A nanobody against a Streptomyces pyridoxamine 5'-phosphate oxidase N-terminal domain-containing protein

The surface this nanobody covers is mostly loops, along with a short stretch of helix. It belongs to a pyridoxamine 5'-phosphate oxidase N-terminal domain-containing protein from Streptomyces. All structures and binding effects here are computed rather than measured.

Target sequence: MPLMRYGWEPQLGGGEGRAPRRGYRGPSTPPNRPLEDPVPVPLGEDVLALLRLPSTCYIATTMPDGSPQLTQTWVDTDGEHVLINSVESHQKTRNIARDPRVAIAVADPAQPASYVQIRGRVVRVTTEGAAEHIEALAQKYLGGPYPWFGGRDQVRVLYVIQPERISSPRG

Starting nanobody: QLQLVESGGGLVQAGGSLRLSCTASGSTIEMGWFRQGPGKEREFVASIDVIDGETYYVDSVKGRFTISRDNAKNTLYLQMNSLKSEDTAVYYCAAITFGPPRPMLHWGKGTRVTVSS

Modelled complex:
Amino acid sequence: MPLMRYGWEPQLGGGEGRAPRRGYRGPSTPPNRPLEDPVPVPLGEDVLALLRLPSTCYIATTMPDGSPQLTQTWVDTDGEHVLINSVESHQKTRNIARDPRVAIAVADPAQPASYVQIRGRVVRVTTEGAAEHIEALAQKYLGGPYPWFGGRDQVRVLYVIQPERISSPRG
Amino acid sequence: QLQLVESGGGLVQAGGSLRLSCTASGSTIEMGWFRQGPGKEREFVASIDVIDGETYYVDSVKGRFTISRDNAKNTLYLQMNSLKSEDTAVYYCAAITFGPPRPMLHWGKGTRVTVSS
């Protein structure tokens, strides 16, 4: 959790959809032409600057029942993607494994009314470099090492997020 | 400026109990307990989720320590039971605040716990 306890999520109540009835032939397959693949959008200079500041960040993911879950997190960028660090066992990570679509709000805490909305998808969830990444985020946000709330045996993961739509004053 | 004030430390025999308190002077805080034993680096002990009360512990204290929070008093507690000599340390309350220009990590001054064998 980039903040001490941020990233905690409630237990999702069970209630999966039922298996399709036996013998049902669904409607004809929807037209097989996929909608155009989402086209990656560049992070503009103003958005990159915001992601490099210790900005306030919220990420929305989709719970199993389709409802949104919103959590606060730390954020940065590699210049092309939005990068978020989390814990492998947290609900947010399970949500992303099922449905990689996310929405992100990022704001400079000194100018909270001037925020950016980013819609996109998580294109990779990895443990590679995740411990180093949370330390880099801690240096940006706290000015020092990550204190490892939750203990040193927690497994950190990195979400690599491809932007697809951005609402900002500059782009 | 956020202030964190710990209390409740002292000398106790092995098998004994202590209750630590940490009172915060200001706004909303993610909070937890850390400790630094003689010649060791500071290590995580326990934390509590402010929203749902879920608790986290380092393995060496599970079943012996209980973290809790009194929201009305803005006070974090650590009940330490079945104390062992390896629990000897300075115990620090830690909190992270939100705010301009950026979040800050705050540490209390610590309270000393000595467990005699």

Numbering is sequential along each chain and follows no antibody scheme. Each round mutates the parent sequence, meaning the best nanobody so far.

Round 1. Is binding to the target preserved in the Ile48Tyr/Asp49Met variant?

Prediction: No, it's reduced. In the parent sequence, Asp49 forms a salt bridge with target Arg5, while Ile48 has no consistent partner. The variant cannot be placed reliably on the target. Losing the charge pair or fitting in a bulky tyrosine could be responsible, and neither mutation is kept.

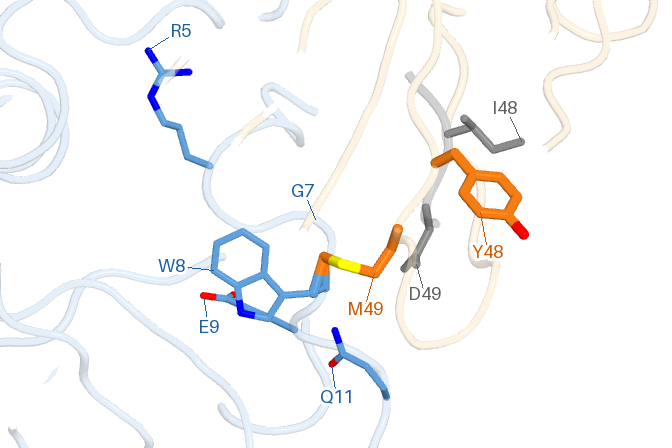
Asp49Met and Ile48Tyr, with old side chains in gray, new ones in orange, and target residues including Arg5 and Trp8 in blue. Dashes in these pictures mark polar contacts in a single prediction; the text counts only contacts that most of the models share.

Round 2. Does the Glu30Phe/Ile96Tyr variant hold on to the target more tightly?

Prediction: Seemingly not; its grip loosens. Binder Glu30 only grazes the target's N-terminus, but Ile96 rests against target Leu142 and Phe149. Tyrosine may be too large for that hydrophobic spot, though the variant's pose is uncertain and either mutation could be at fault. Both are dropped.

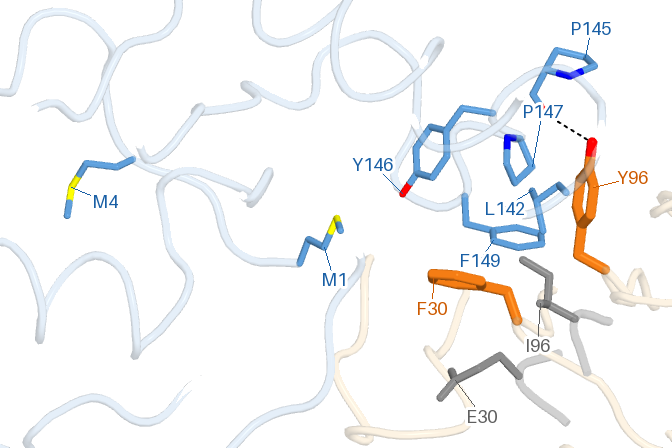
Ile96Tyr and Glu30Phe with target Met1, Met4, Leu142 and Phe149.

Round 3. Is Tyr56His/Leu105Ile bad news for binding?

Prediction: Yes, binding suffers. Binder Tyr56 lies against target Gly150, and Leu105 against target Leu142. A smaller ring and a differently branched chain may fit these surfaces less well, but there is no dependable pose to check. The parent sequence stays.

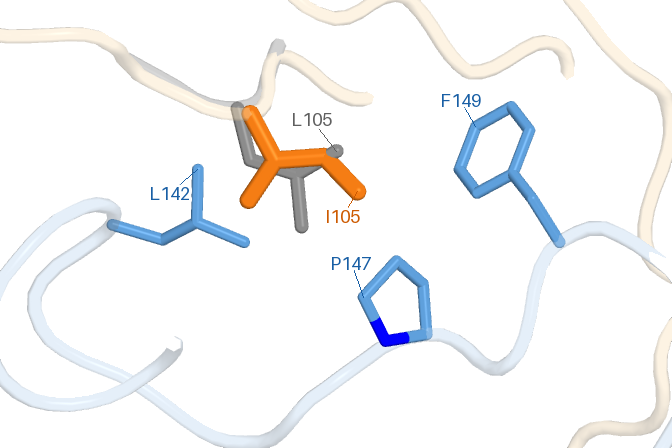
Leu105Ile with target Leu142, Pro147 and Phe149.

Round 4. Is binding preserved in the Glu30Ile variant?

Prediction: Preserved and improved. Where glutamate skims target Met1, Met4 and Tyr6, isoleucine meets the ring of target Phe149. The pose shifts, and binder Ser47 gains a hydrogen bond to the Phe149 backbone. A hydrophobic side chain probably suits this aromatic neighbor better than a charge does. Glu30Ile is carried forward.

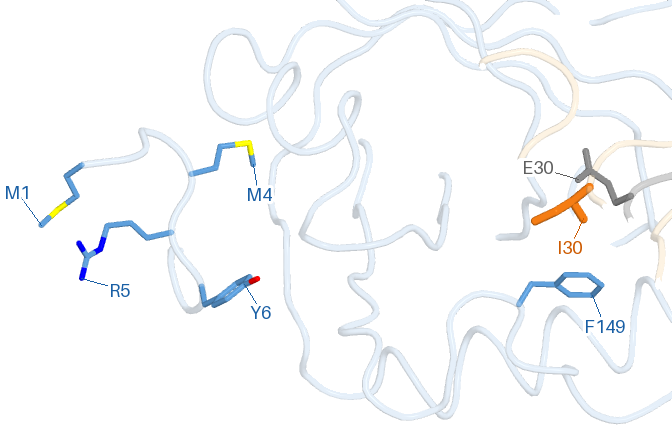
Glu30Ile with target Met1, Met4, Tyr6 and Phe149.

Round 5. Does Gly32Arg/Arg102Tyr hold the target more tightly?

Prediction: Seemingly not; its grip loosens greatly. Binder Gly32 sits at the edge of target Phe149, while Arg102 touches target Pro54 and hydrogen-bonds to the backbone of Lys140 and Tyr141. No trustworthy pose emerges. Arginine at 32 may crowd the target's ring, and tyrosine at 102 may forfeit those bonds. The pair is discarded.

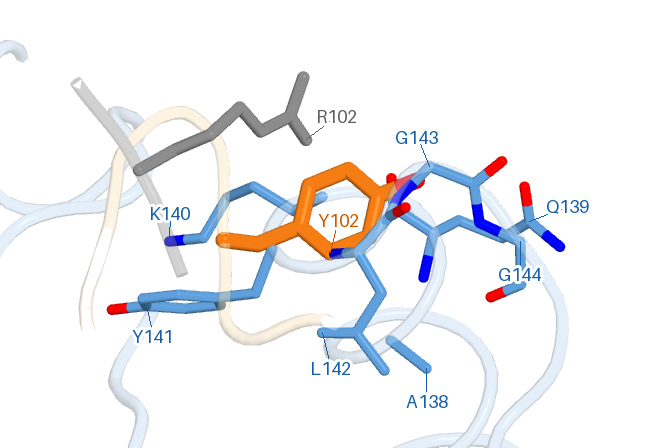
Arg102Tyr, laid onto the parent sequence's pose, with target Lys140, Tyr141 and Leu142.

Round 6. Is Phe98Leu/Pro103Thr bad news for binding?

Prediction: No, it's neutral news. Leucine keeps phenylalanine's contact with target Gln72. Threonine keeps proline's contact with target Tyr141 and adds Leu142, but binder Arg102 leaves target Pro54. Gain and loss may cancel, and the parent sequence is unchanged.

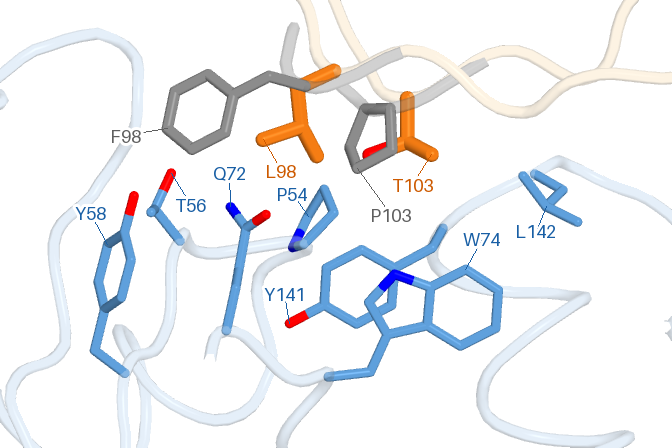
Pro103Thr and Phe98Leu with target Pro54, Gln72, Tyr141 and Leu142.

Round 7. Is binding preserved with Phe98His/Arg102Lys?

Prediction: Yes, essentially preserved. Histidine lets go of target Gln72, and lysine still touches target Pro54 but lacks arginine's hydrogen bonds to the helix backbone. Those interactions therefore seem dispensable here, which makes bulk at 32 or 102 a likelier explanation for round 5. Neither mutation is adopted.

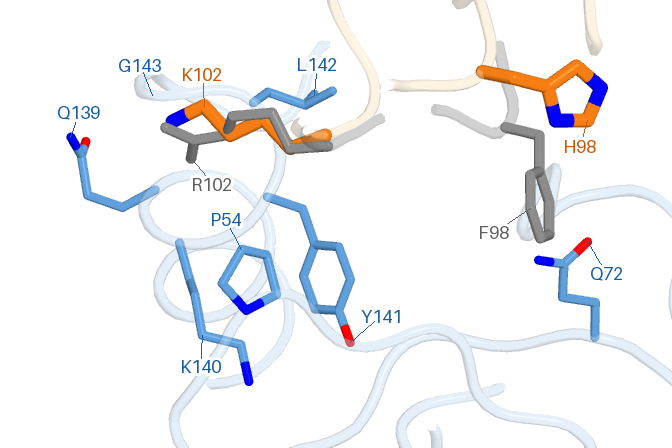
Arg102Lys and Phe98His with target Pro54, Gln72, Lys140 and Tyr141.

Round 8. Does the Asp52Glu/Pro103Asn variant hold on more tightly?

Prediction: Seemingly yes. Binder Asp52 has no stable partner in the current pose, whereas glutamate, one carbon longer, reaches target Lys92 to form a salt bridge. Pro103 simply leans on target Tyr141, but asparagine hydrogen-bonds to target Trp74 and makes a backbone-to-backbone hydrogen bond with Tyr141, plausibly because it has the backbone NH that proline lacks. Either mutation could drive the gain, and both join the parent sequence.

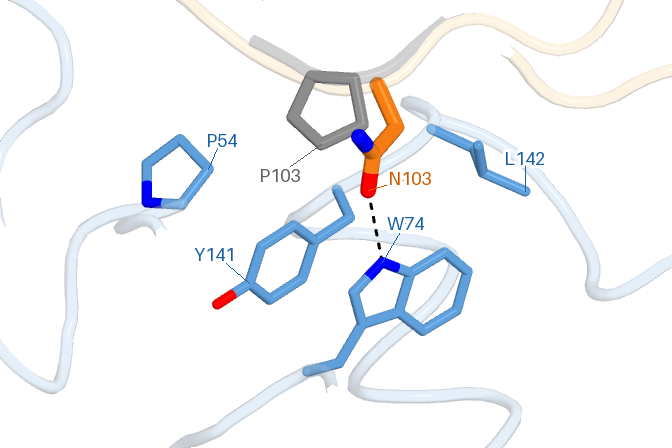
Pro103Asn with target Pro54, Trp74, Tyr141 and Leu142.

Round 9. Is Glu54Arg bad news for binding?

Prediction: No, it makes little difference. Glutamate hydrogen-bonds to target His90, while arginine lies against that histidine and brings its positive charge near target Arg94. This position seems to tolerate either charge. The parent sequence retains Glu54.

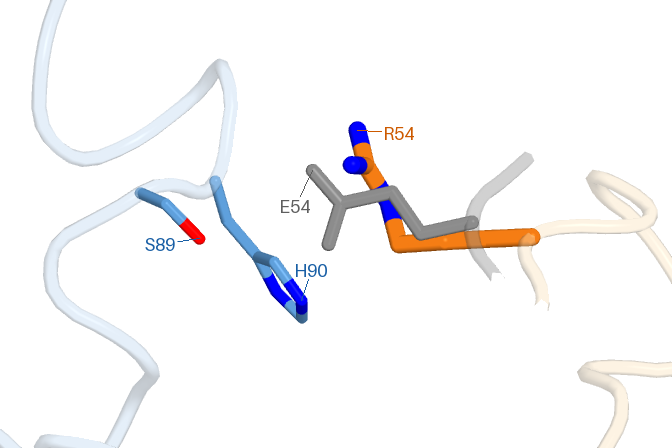
Glu54Arg with target Ser89 and His90.

Round 10. Is binding preserved in the Met104Ile/Leu105Trp variant?

Prediction: No, it's sharply reduced. Binder Met104 only brushes target Leu142, but Leu105 now nestles among target Leu142, Pro147 and Phe149. Tryptophan may overfill that space, although the variant has no reliable placement and a role for Ile104 cannot be excluded. Both mutations are dropped.

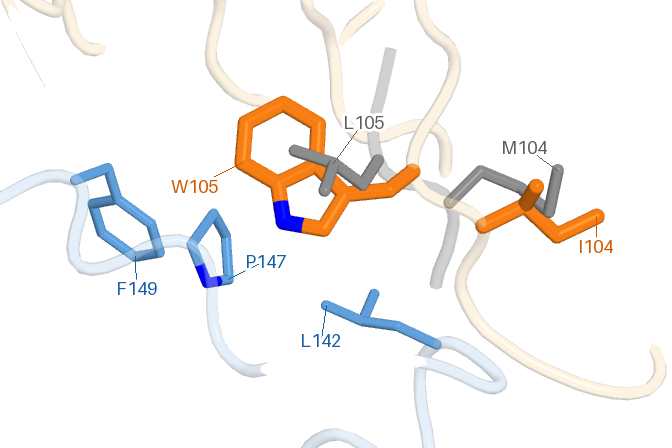
Leu105Trp and Met104Ile with target Leu142, Pro147 and Phe149.

Round 11. Does Phe98Pro/Asn103Asp hold the target more tightly?

Prediction: Seemingly not; its grip loosens. Proline loses the contact with target Gln72. Aspartate keeps the backbone bond to target Tyr141, but trades the Trp74 hydrogen bond for a salt bridge with target Arg5 and a hydrogen bond to Tyr6. Binder Arg102 also slips off target Pro54. The new polar contacts apparently fail to repay the losses, and the parent sequence stays.

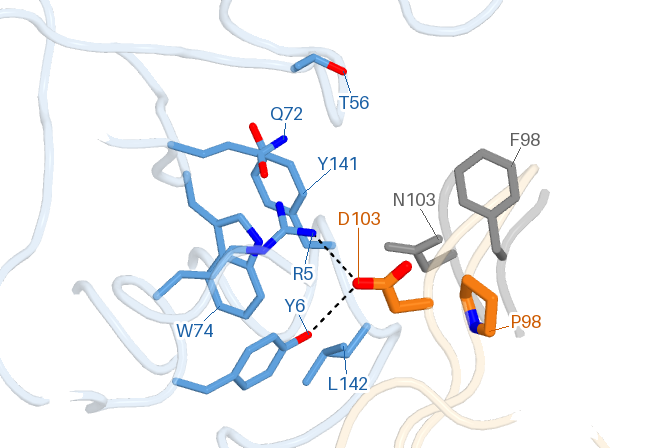
Asn103Asp and Phe98Pro with target Arg5, Tyr6, Gln72, Trp74 and Tyr141.

Round 12. Is Glu54Arg/Pro101Arg bad news for binding?

Prediction: No, good news: binding rises. Arg54 again replaces a hydrogen bond to target His90 with packing. Since that mutation alone is neutral on the same parent sequence, the gain seems to need Pro101Arg, by itself or together with Arg54. The contacts don't explain why: proline skims target Pro54 and Pro109, and arginine adds only a faint touch on Ala110. Both mutations are kept.

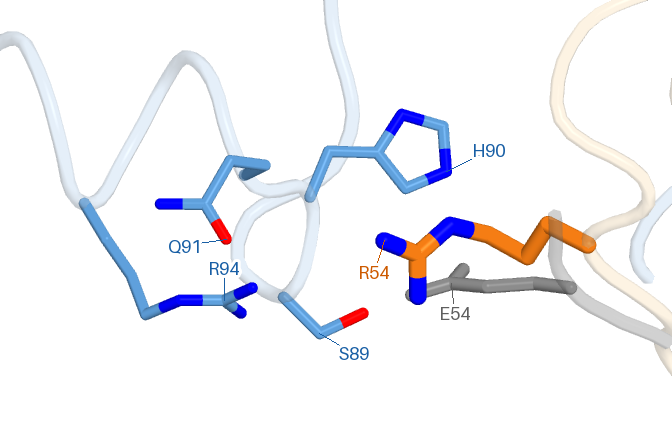
Glu54Arg with target Ser89, His90, Gln91 and Arg94.

Round 13. Is binding preserved with Arg54His/Leu105Ile?

Prediction: No, it's reduced. The shorter histidine loses arginine's contact with target His90. Isoleucine still meets target Pro147 and Phe149 but no longer Leu142, perhaps because it branches closer to the backbone. Leu105Ile also features in the setback of round 3, though neither round isolates it. The pair is discarded.

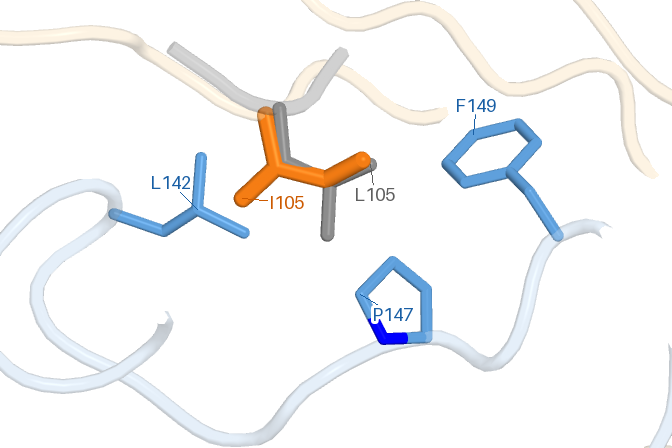
Leu105Ile beside target Leu142, Pro147 and Phe149.

Round 14. Does the Ser47Trp/Ala95Ile variant hold on more tightly?

Prediction: Seemingly not; its grip is far weaker. Binder Ser47 both touches target Phe149 and hydrogen-bonds to its backbone, and Ala95 lies at the fringe of the same residue. The variant's pose is unresolved, but enlarging these small side chains probably crowds the site, and serine's hydroxyl is lost too. Neither mutation is kept.

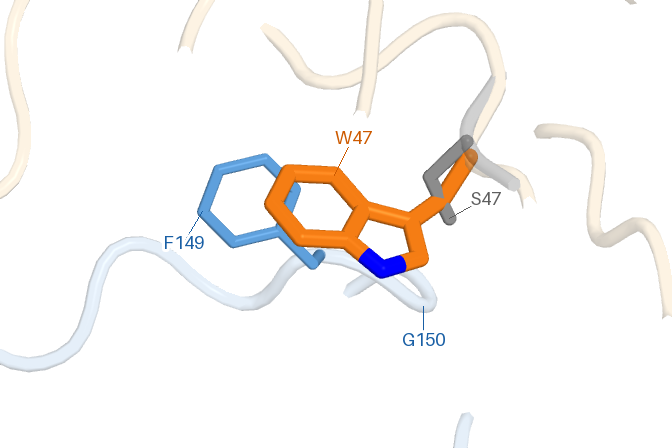
Ser47Trp, laid onto the parent sequence's pose, with target Phe149 and Gly150.

Round 15. Is Phe98Pro/Met104Glu bad news for binding?

Prediction: No, good news: binding improves. Proline gives up target Gln72, and glutamate, like methionine, hardly reaches target Leu142. However, binder Ile96 gains a contact with target Trp74. Proline may reshape the loop, or glutamate may suit a position on the rim. Phe98Pro also appears in the unfavorable pair of round 11, and neither mutation can be credited alone. Both are carried forward.

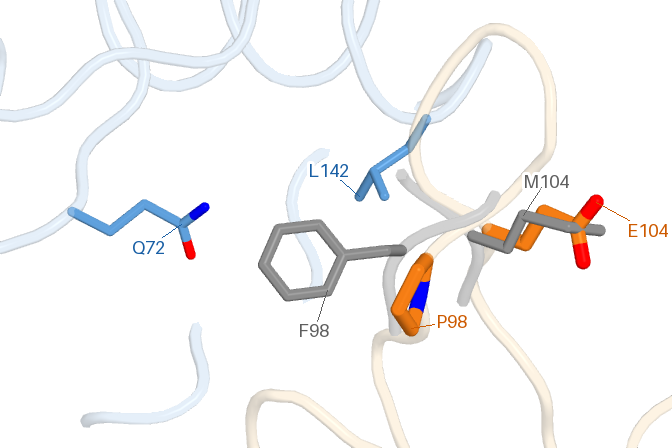
Phe98Pro and Met104Glu with target Gln72 and Leu142.

The best design overall is Glu30Ile/Asp52Glu/Glu54Arg/Phe98Pro/Pro101Arg/Pro103Asn/Met104Glu. It is predicted to bind far better than the starting nanobody, and its interface is modelled with confidence.

Final nanobody: QLQLVESGGGLVQAGGSLRLSCTASGSTIIMGWFRQGPGKEREFVASIDVIEGRTYYVDSVKGRFTISRDNAKNTLYLQMNSLKSEDTAVYYCAAITPGPRRNELHWGKGTRVTVSS

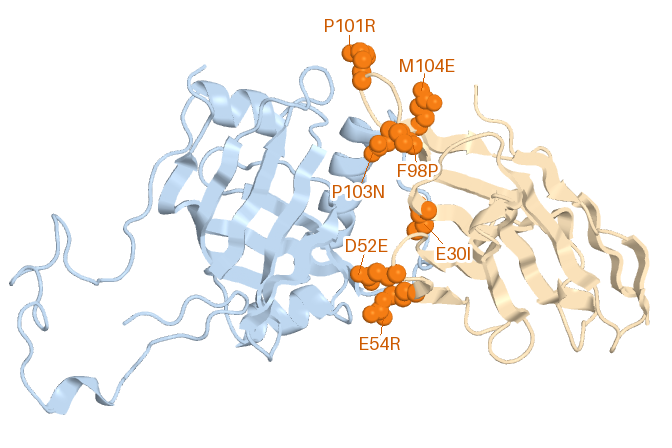
The whole final complex, with the target in pale blue, the binder in pale orange and side chains that differ from the start as orange spheres.

So what does this target want from a binder? The predictions favor a close, largely hydrophobic enclosure for target Phe149, built from binder Ile30, Phe34, Phe44, Ala94, Ile96 and Leu105, with a small Ser47 bonding to its backbone. Ile96 and Leu105 also cover target Leu142. Nearby, they favor a neutral hydrogen-bonding residue, binder Asn103, facing target Trp74 and Tyr141. Binder Arg54 and Tyr56 cover target His90, and a long basic side chain at 102 lies against target Pro54. Binder position 98 accepts varied side chains.

The predictions argue against added bulk around target Phe149: each of the largest setbacks enlarges a binder residue there, at 32, 47, 95 or 105, though always within a double mutation. They also lean against isoleucine at 105 and aspartate at 103, where even a new salt bridge comes with weaker predicted binding.